# Fitting a nanobody to a response regulator receiver

Our target is a response regulator receiver from Saccharophagus degradans: MSVDKRFVVLIVDDDADDVFLARAAAQQAGIPVELISVENGDELYGFLNQKGRYAGVRRPDLILLDLNMPVIDGRQVLQELKQPDGEFRSIPIVVHTTSGSPDDVKFCYEAGANSYLVKSADFNQLKSAMDNLLKYWFVTVYHP

Our starting binder is a 112-residue nanobody: EVQLVESGGGLVQAGGSLRLSCVASGIGYDLFSMAWYRQPPGNERDWVATIQGDRINYADSVKGRFTVSRDNAKNTLYLQMNSLEPEDTATYYCWDYSLQIWGQGTLVTVSS

Predicted starting complex, target first:
Amino acid sequence: MSVDKRFVVLIVDDDADDVFLARAAAQQAGIPVELISVENGDELYGFLNQKGRYAGVRRPDLILLDLNMPVIDGRQVLQELKQPDGEFRSIPIVVHTTSGSPDDVKFCYEAGANSYLVKSADFNQLKSAMDNLLKYWFVTVYHP
Amino acid sequence: EVQLVESGGGLVQAGGSLRLSCVASGIGYDLFSMAWYRQPPGNERDWVATIQGDRINYADSVKGRFTVSRDNAKNTLYLQMNSLEPEDTATYYCWDYSLQIWGQGTLVTVSS
Repeated sequence: MSVDKRFVVLIVDDDADDVFLARAAAQQAGIPVELISVENGDELYGFLNQKGRYAGVRRPDLILLDLNMPVIDGRQVLQELKQPDGEFRSIPIVVHTTSGSPDDVKFCYEAGANSYLVKSADFNQLKSAMDNLLKYWFVTVYHP
Repeated sequence: EVQLVESGGGLVQAGGSLRLSCVASGIGYDLFSMAWYRQPPGNERDWVATIQGDRINYADSVKGRFTVSRDNAKNTLYLQMNSLEPEDTATYYCWDYSLQIWGQGTLVTVSS
């Protein structure tokens, strides 16, 4: 894979500090990726449907989805993106959220999340999780 | 801190050509996911073209006339505009999708 064919990761998260930390962690990972962030559901659907400032941007190769967004519940977003015969259902979705609730974990996997990652307060743990996540999805497995 | 600075705008006759530049300042920056937009006088910003890695997409109104290119050694994004028409008159902006920043804009005026 050439330097100019970087995988694209879309972070759906309204917390600028969490987005900053995720970028910092990804920059130190062994797999170069392009991270793009959106703060809410309206921007997410603008990105995926290529509207407004997202016109001409191709679909992400992976979505990191937070559940705690003020405009649209991340659980609802997950259901909508993974609906049967849906246009976006083949995009891998990794939930990355503060909730460690067993009910949230169960719901997200049943709704079609590809994995569930609880946000760590420890940056070294975040780095390790990000490195593992990127290597798994972009080196170890085949992409859709 | 990264800043985007557009240049190369000016007055040109219809049928003419211009090349716009967008120079990114800042350490450790590259121009992987970028776009050109334009804002005609009194109108909203319209998407012109996007480059992501090796993939380039153009708005239908500029296909075949405009070409986007990138020189990462110079941290510069280019927009080559050929066969310019009066409706191409606008302030042209570059946009970085990853950093979510706009440049200051460069004015292109195409006279009939």

The site centres on a target strand, Glu34 to Val38. Around it lie two loop segments, Val3 to Arg6 and Gly52 to Arg58, and the helical residues Arg23 and Glu43. We number each chain sequentially, without an antibody scheme.

Every structure and every change in binding here is a prediction, with no measurement behind it. Each round modifies the current lead, the best design so far, and is compared with it.

## Round 1: D54F

We begin in CDR2 with D54F, which gives a predicted loss. The binder's Asp54 rests against target Asp4, and their backbones share a hydrogen bond. Phenylalanine removes a negative charge near an acid, but may be too bulky and oily here. The variant cannot be placed confidently, so we keep the starting design.

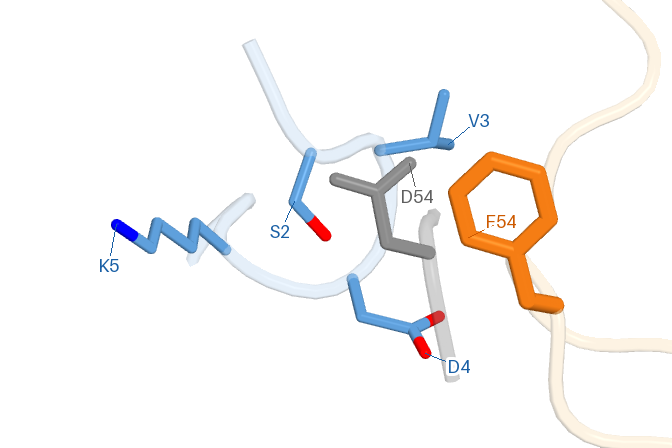
D54F is shown with the old side chain gray, the new one orange, and target Ser2, Val3, Asp4 and Lys5 blue. Only one of the repeated predictions is pictured each time, with dashes for its possible hydrogen bonds; a bond that most other predictions lack is treated as absent in the text.

## Round 2: F32L

In CDR1, F32L also brings a predicted loss. The binder's Phe32 lies against target Asp4, Arg6 and Glu34, whereas the leucine variant has no reliable pose. Leucine is still hydrophobic, which suggests that the broad, flat ring matters.

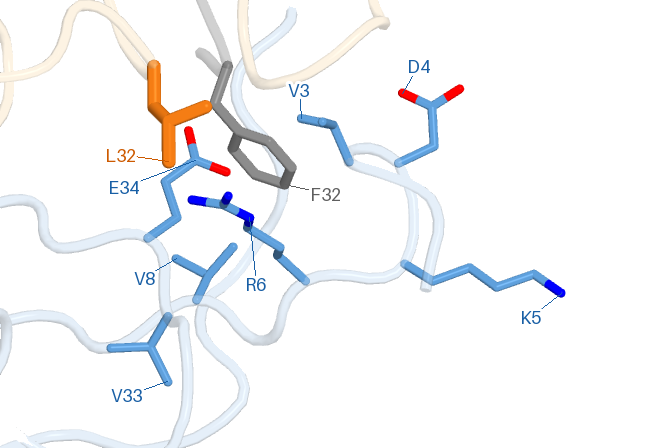
F32L appears with target Asp4, Arg6 and Glu34.

## Round 3: Y97K

Moving to CDR3, Y97K produces a large predicted loss. The binder's Tyr97 nestles among target Ile36, Tyr54 and Val57 and hydrogen-bonds to the target backbone at Arg53 and Ala55. Lysine's placement is uncertain, but a flexible, charged chain probably suits this hydrophobic patch poorly.

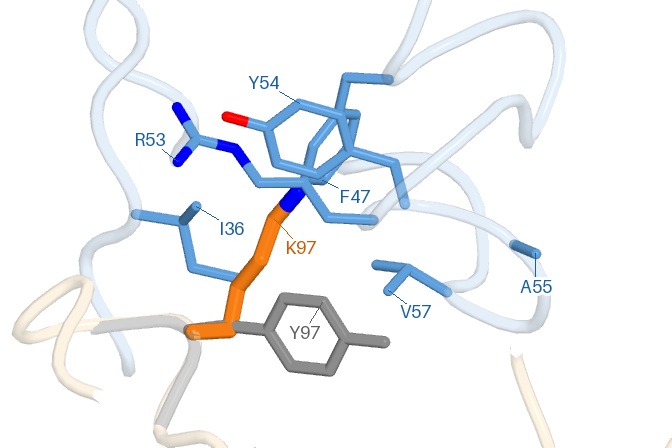
Y97K is overlaid on the earlier pose, near target Ile36, Tyr54 and Val57.

## Round 4: Y97S

With Y97S we get a predicted loss, milder than lysine's, and again no dependable pose. Serine retains a hydroxyl, but is presumably too short to fill the ring's space or reach the same backbone partners.

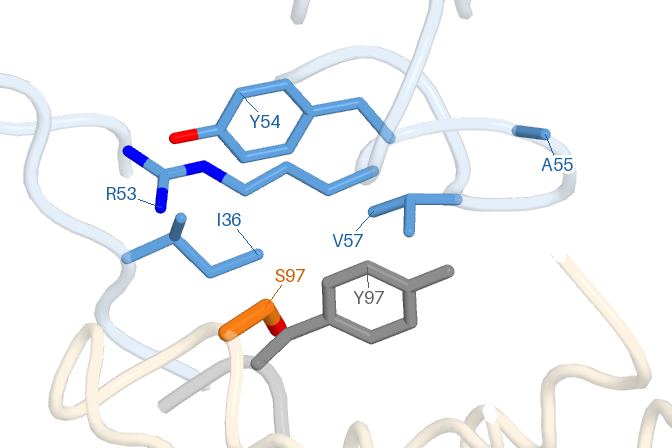
Y97S is drawn among target Ile36, Arg53, Tyr54, Ala55 and Val57.

## Round 5: F32E and D54Y

Together, F32E and D54Y give a large predicted loss. The first replaces the CDR1 ring with an acid near target Asp4 and Glu34, inviting repulsion; the second adds bulk beside target Asp4. With two substitutions and no trustworthy pose, we cannot divide the blame.

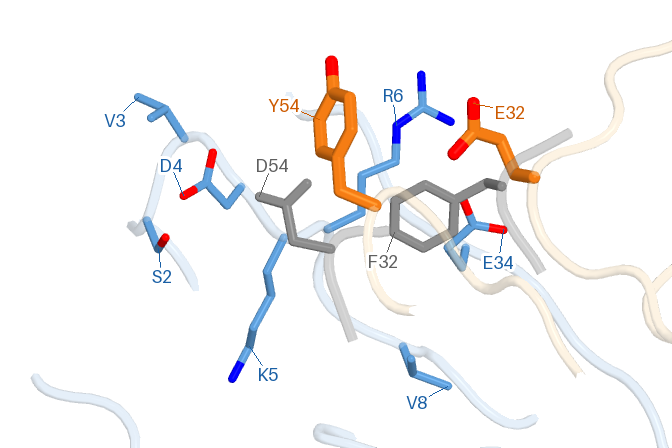
F32E and D54Y appear beside target Val3, Asp4, Arg6 and Glu34.

## Round 6: G53R

For G53R, in CDR2, the predicted loss is large. The binder's Gly53 only grazes target Asp4. We might imagine arginine pairing with that acid, yet no convincing complex emerges. Perhaps the loop needs glycine's small size or backbone freedom.

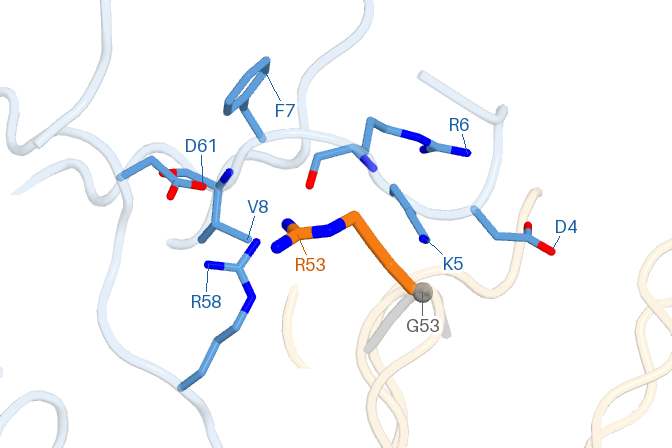
G53R is superimposed on the earlier pose, near target Asp4, Arg6 and Arg58.

## Round 7: S98Y

Back in CDR3, S98Y leads to a large predicted loss. The binder's Ser98 hydrogen-bonds to target Arg23 through both backbone and side chain, and also to the backbone of target Leu35. Tyrosine may overcrowd this compact network, though its position remains unresolved.

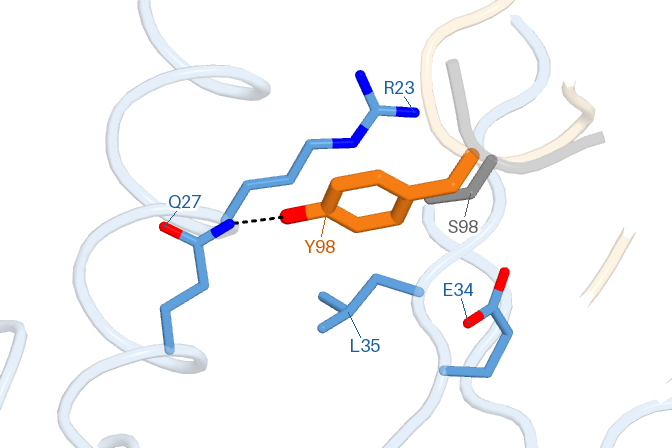
S98Y is shown with target Arg23, Gln27, Glu34 and Leu35.

## Round 8: W95A

Trimming CDR3 with W95A yields a predicted loss. The binder's Trp95 leans on target Arg53, and an indole is a good surface for arginine to lie along. Alanine offers almost none of that surface, which may explain why the model finds no settled arrangement.

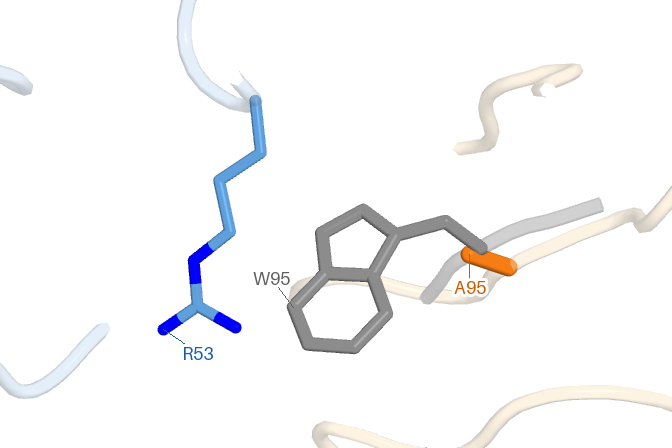
W95A appears next to target Arg53.

## Round 9: Q52E

In CDR2, Q52E gives a predicted gain. The binder's Gln52 touches target Val57 and hydrogen-bonds to the backbone of target Arg58; glutamate instead packs against that arginine. Charge attraction plausibly helps, although no salt bridge appears. Meanwhile, the hydrogen bond to target Arg53's backbone passes from the binder's Tyr97 to its Trp95. This variant becomes the current lead.

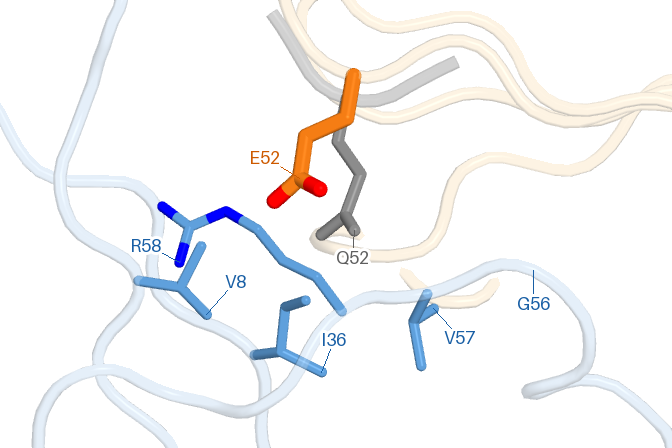
Q52E is drawn with target Gly56, Val57 and Arg58.

## Round 10: D54V and S98V

Combining D54V and S98V brings a large predicted loss. In the current lead, Asp54 contacts target Val3, while Ser98 still bonds to target Arg23 and Leu35. The variant has no clear pose. Losing serine's hydroxyl is a plausible cause, but either valine could contribute.

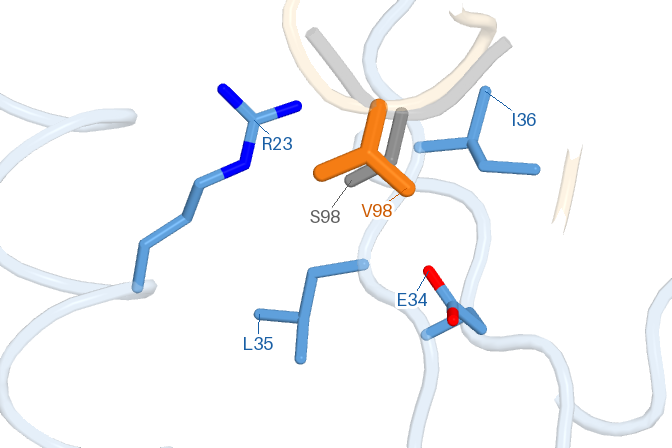
S98V appears with target Arg23, Glu34, Leu35 and Ile36.

## Round 11: D54F

D54F returns, now alongside Glu52, and the predicted loss is large. Since the binder's Asp54 now touches target Val3, a hydrophobic ring sounds reasonable. Yet the variant cannot be positioned reliably, and the contacts do not explain the steeper penalty.

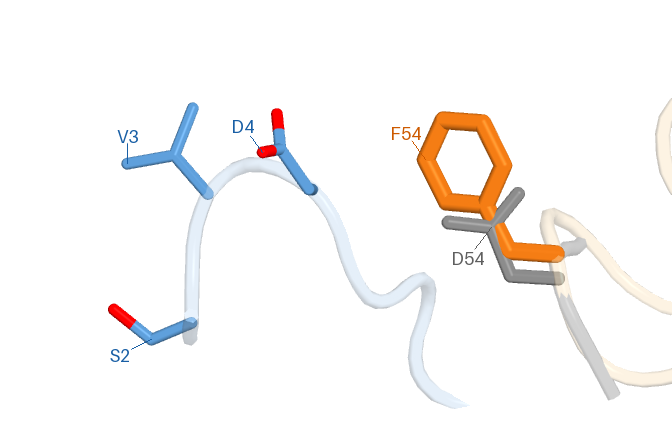
D54F is shown beside target Ser2, Val3 and Asp4.

## Round 12: E52Y

E52Y results in a large predicted loss. The binder's glutamate lies along target Arg58, while tyrosine leaves the pose uncertain. Glutamine is also neutral and is tolerated in the starting design, so bulk may matter beyond the missing charge.

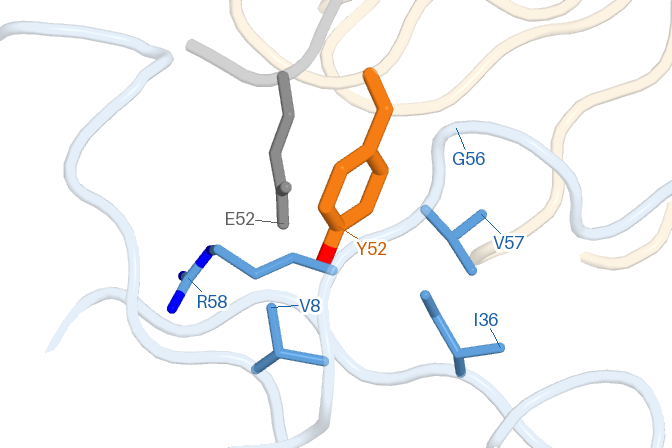
E52Y appears near target Ile36, Val57 and Arg58.

## Round 13: F32A

From F32A comes another large predicted loss. The binder's Phe32 now spans target Asp4, Lys5, Arg6 and Glu34. We have no firm pose for alanine, but a methyl group could hardly cover that surface, consistent with a need for the ring.

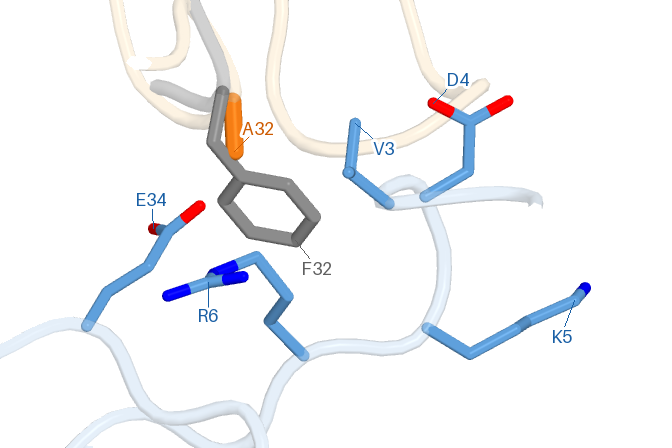
F32A is drawn against target Asp4, Lys5, Arg6 and Glu34.

## Round 14: Q100K

In CDR3, Q100K delivers a large predicted gain. The binder's Gln100 hydrogen-bonds to target Tyr54 and to the backbone of target Ser37. Lysine keeps the backbone bond and exchanges the other for a salt bridge with target Glu43. Its reach and positive tip probably explain the benefit, and it joins Glu52 in the current lead.

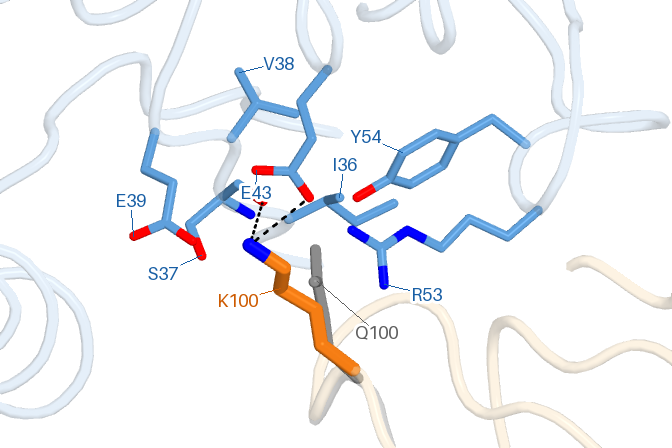
Q100K is shown with target Ser37, Glu43 and Tyr54.

## Round 15: F32Y and I56T

The pair F32Y and I56T produces a predicted gain. The binder's Tyr32 preserves the ring's packing and adds a hydrogen bond to the backbone of target Arg6. At CDR2 position 56, neither isoleucine nor threonine makes lasting contact with the target. The new bond is a tempting explanation, but neither substitution is tested alone. Both enter the current lead.

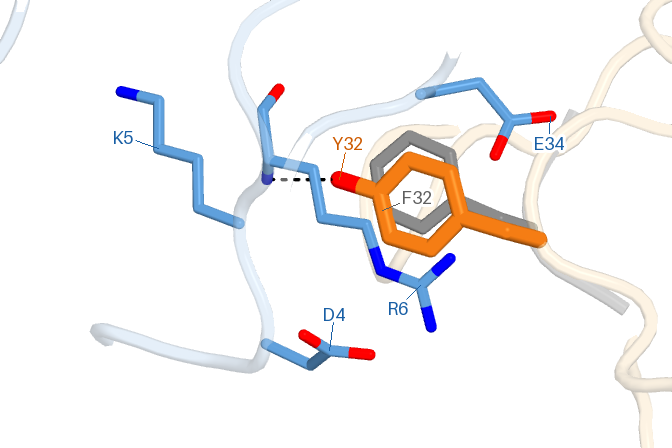
F32Y appears among target Asp4, Lys5, Arg6 and Glu34.

## Round 16: G53S

With G53S we see a large predicted loss. Where glycine merely brushes target Asp4, serine hydrogen-bonds to its backbone. However, the binder's Tyr32 loses its packing against target Asp4 and Lys5, as does its framework Tyr37 against target Gly52. The added bond seems to come at the expense of the wider fit.

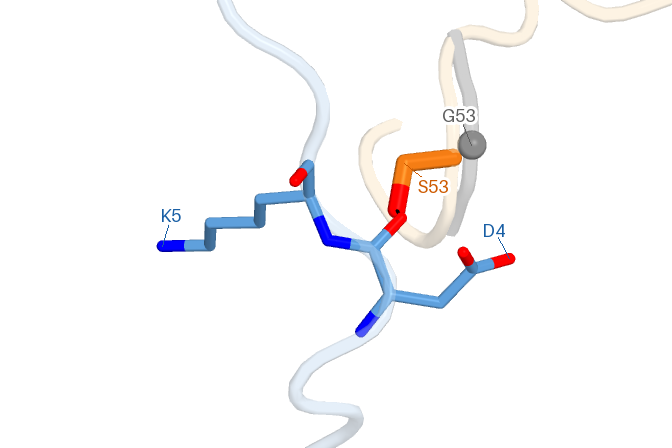
G53S is drawn beside target Asp4 and Lys5.

## Round 17: S33I

In CDR1, S33I causes a large predicted loss. Serine touches and hydrogen-bonds to target Glu34; isoleucine touches target Glu34 and Ile36 but cannot supply that bond.

Elsewhere, the binder's Ser98 gains a bond to target Glu34 and its Glu52 trades a backbone bond for a salt bridge with target Arg58, but its Arg55 comes close to that same positive charge. The binder also loses Tyr32's contact with target Asp4 and Trp95's bond to target Arg53. The branched side chain apparently unsettles much of the interface.

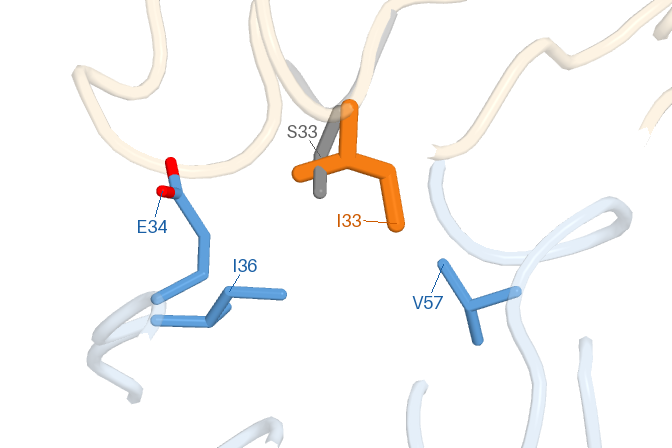
S33I appears with target Glu34, Ile36 and Val57.

## Round 18: K100S

K100S gives a large predicted loss. Lysine reaches target Ser37 and Glu43, while serine holds no stable contact. The binder's Tyr32 also slips off target Asp4.

There are compensations: possible repulsion from target Arg53 disappears, binder Trp47 and Thr50 bond to target Ala55's backbone, and binder Glu52 forms a salt bridge with target Arg58. Lysine's contacts appear to outweigh them all.

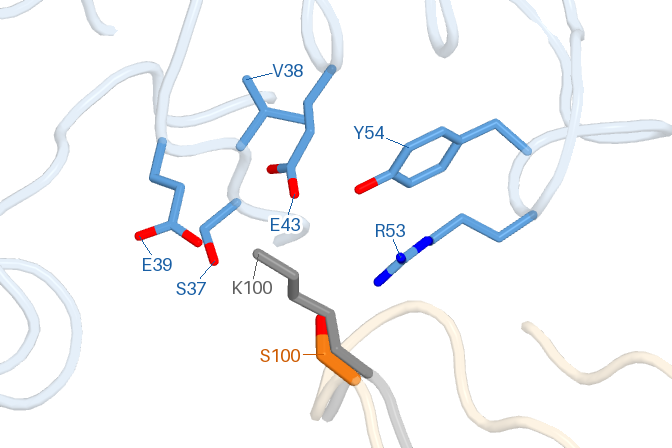
K100S is shown near target Ser37, Glu43 and Arg53.

## What this target wants

The best design comes from round 15. It carries F32Y, Q52E, I56T and Q100K, with a large predicted gain over the start and a confidently modelled interface.

Its sequence is: EVQLVESGGGLVQAGGSLRLSCVASGIGYDLYSMAWYRQPPGNERDWVATIEGDRTNYADSVKGRFTVSRDNAKNTLYLQMNSLEPEDTATYYCWDYSLKIWGQGTLVTVSS

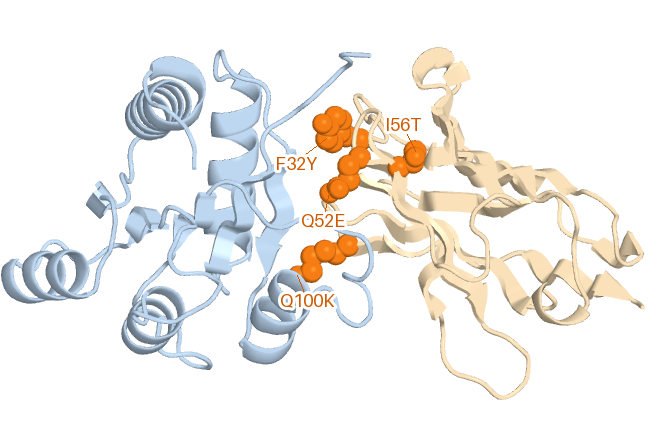
The whole final complex shows the target pale blue, the binder pale orange, and side chains that differ from the start as orange spheres.

The predictions favor aromatic rings at three binder positions: Tyr32 across target Asp4 to Arg6 and Glu34, Trp95 against target Arg53, and Tyr97 among target Ile36, Tyr54 and Val57. They also favor complementary charges, above all Lys100 reaching target Glu43, and also Glu52 near target Arg58. Small hydroxyl side chains suit binder positions 33 and 98, which bond to target Glu34 and Arg23 respectively.

The binder's Asp30 pairs with target Arg6, and its framework Tyr37, Trp47 and Trp102 rest on the target loop from Gly52 to Gly56, though no round tests these positions.

Finally, the predictions argue against shrinking or charging the rings, shortening Lys100, enlarging Gly53, or putting aromatic or branched hydrophobic residues at binder positions 33, 52, 54 and 98. They favor a new polar contact when the surrounding packing survives it.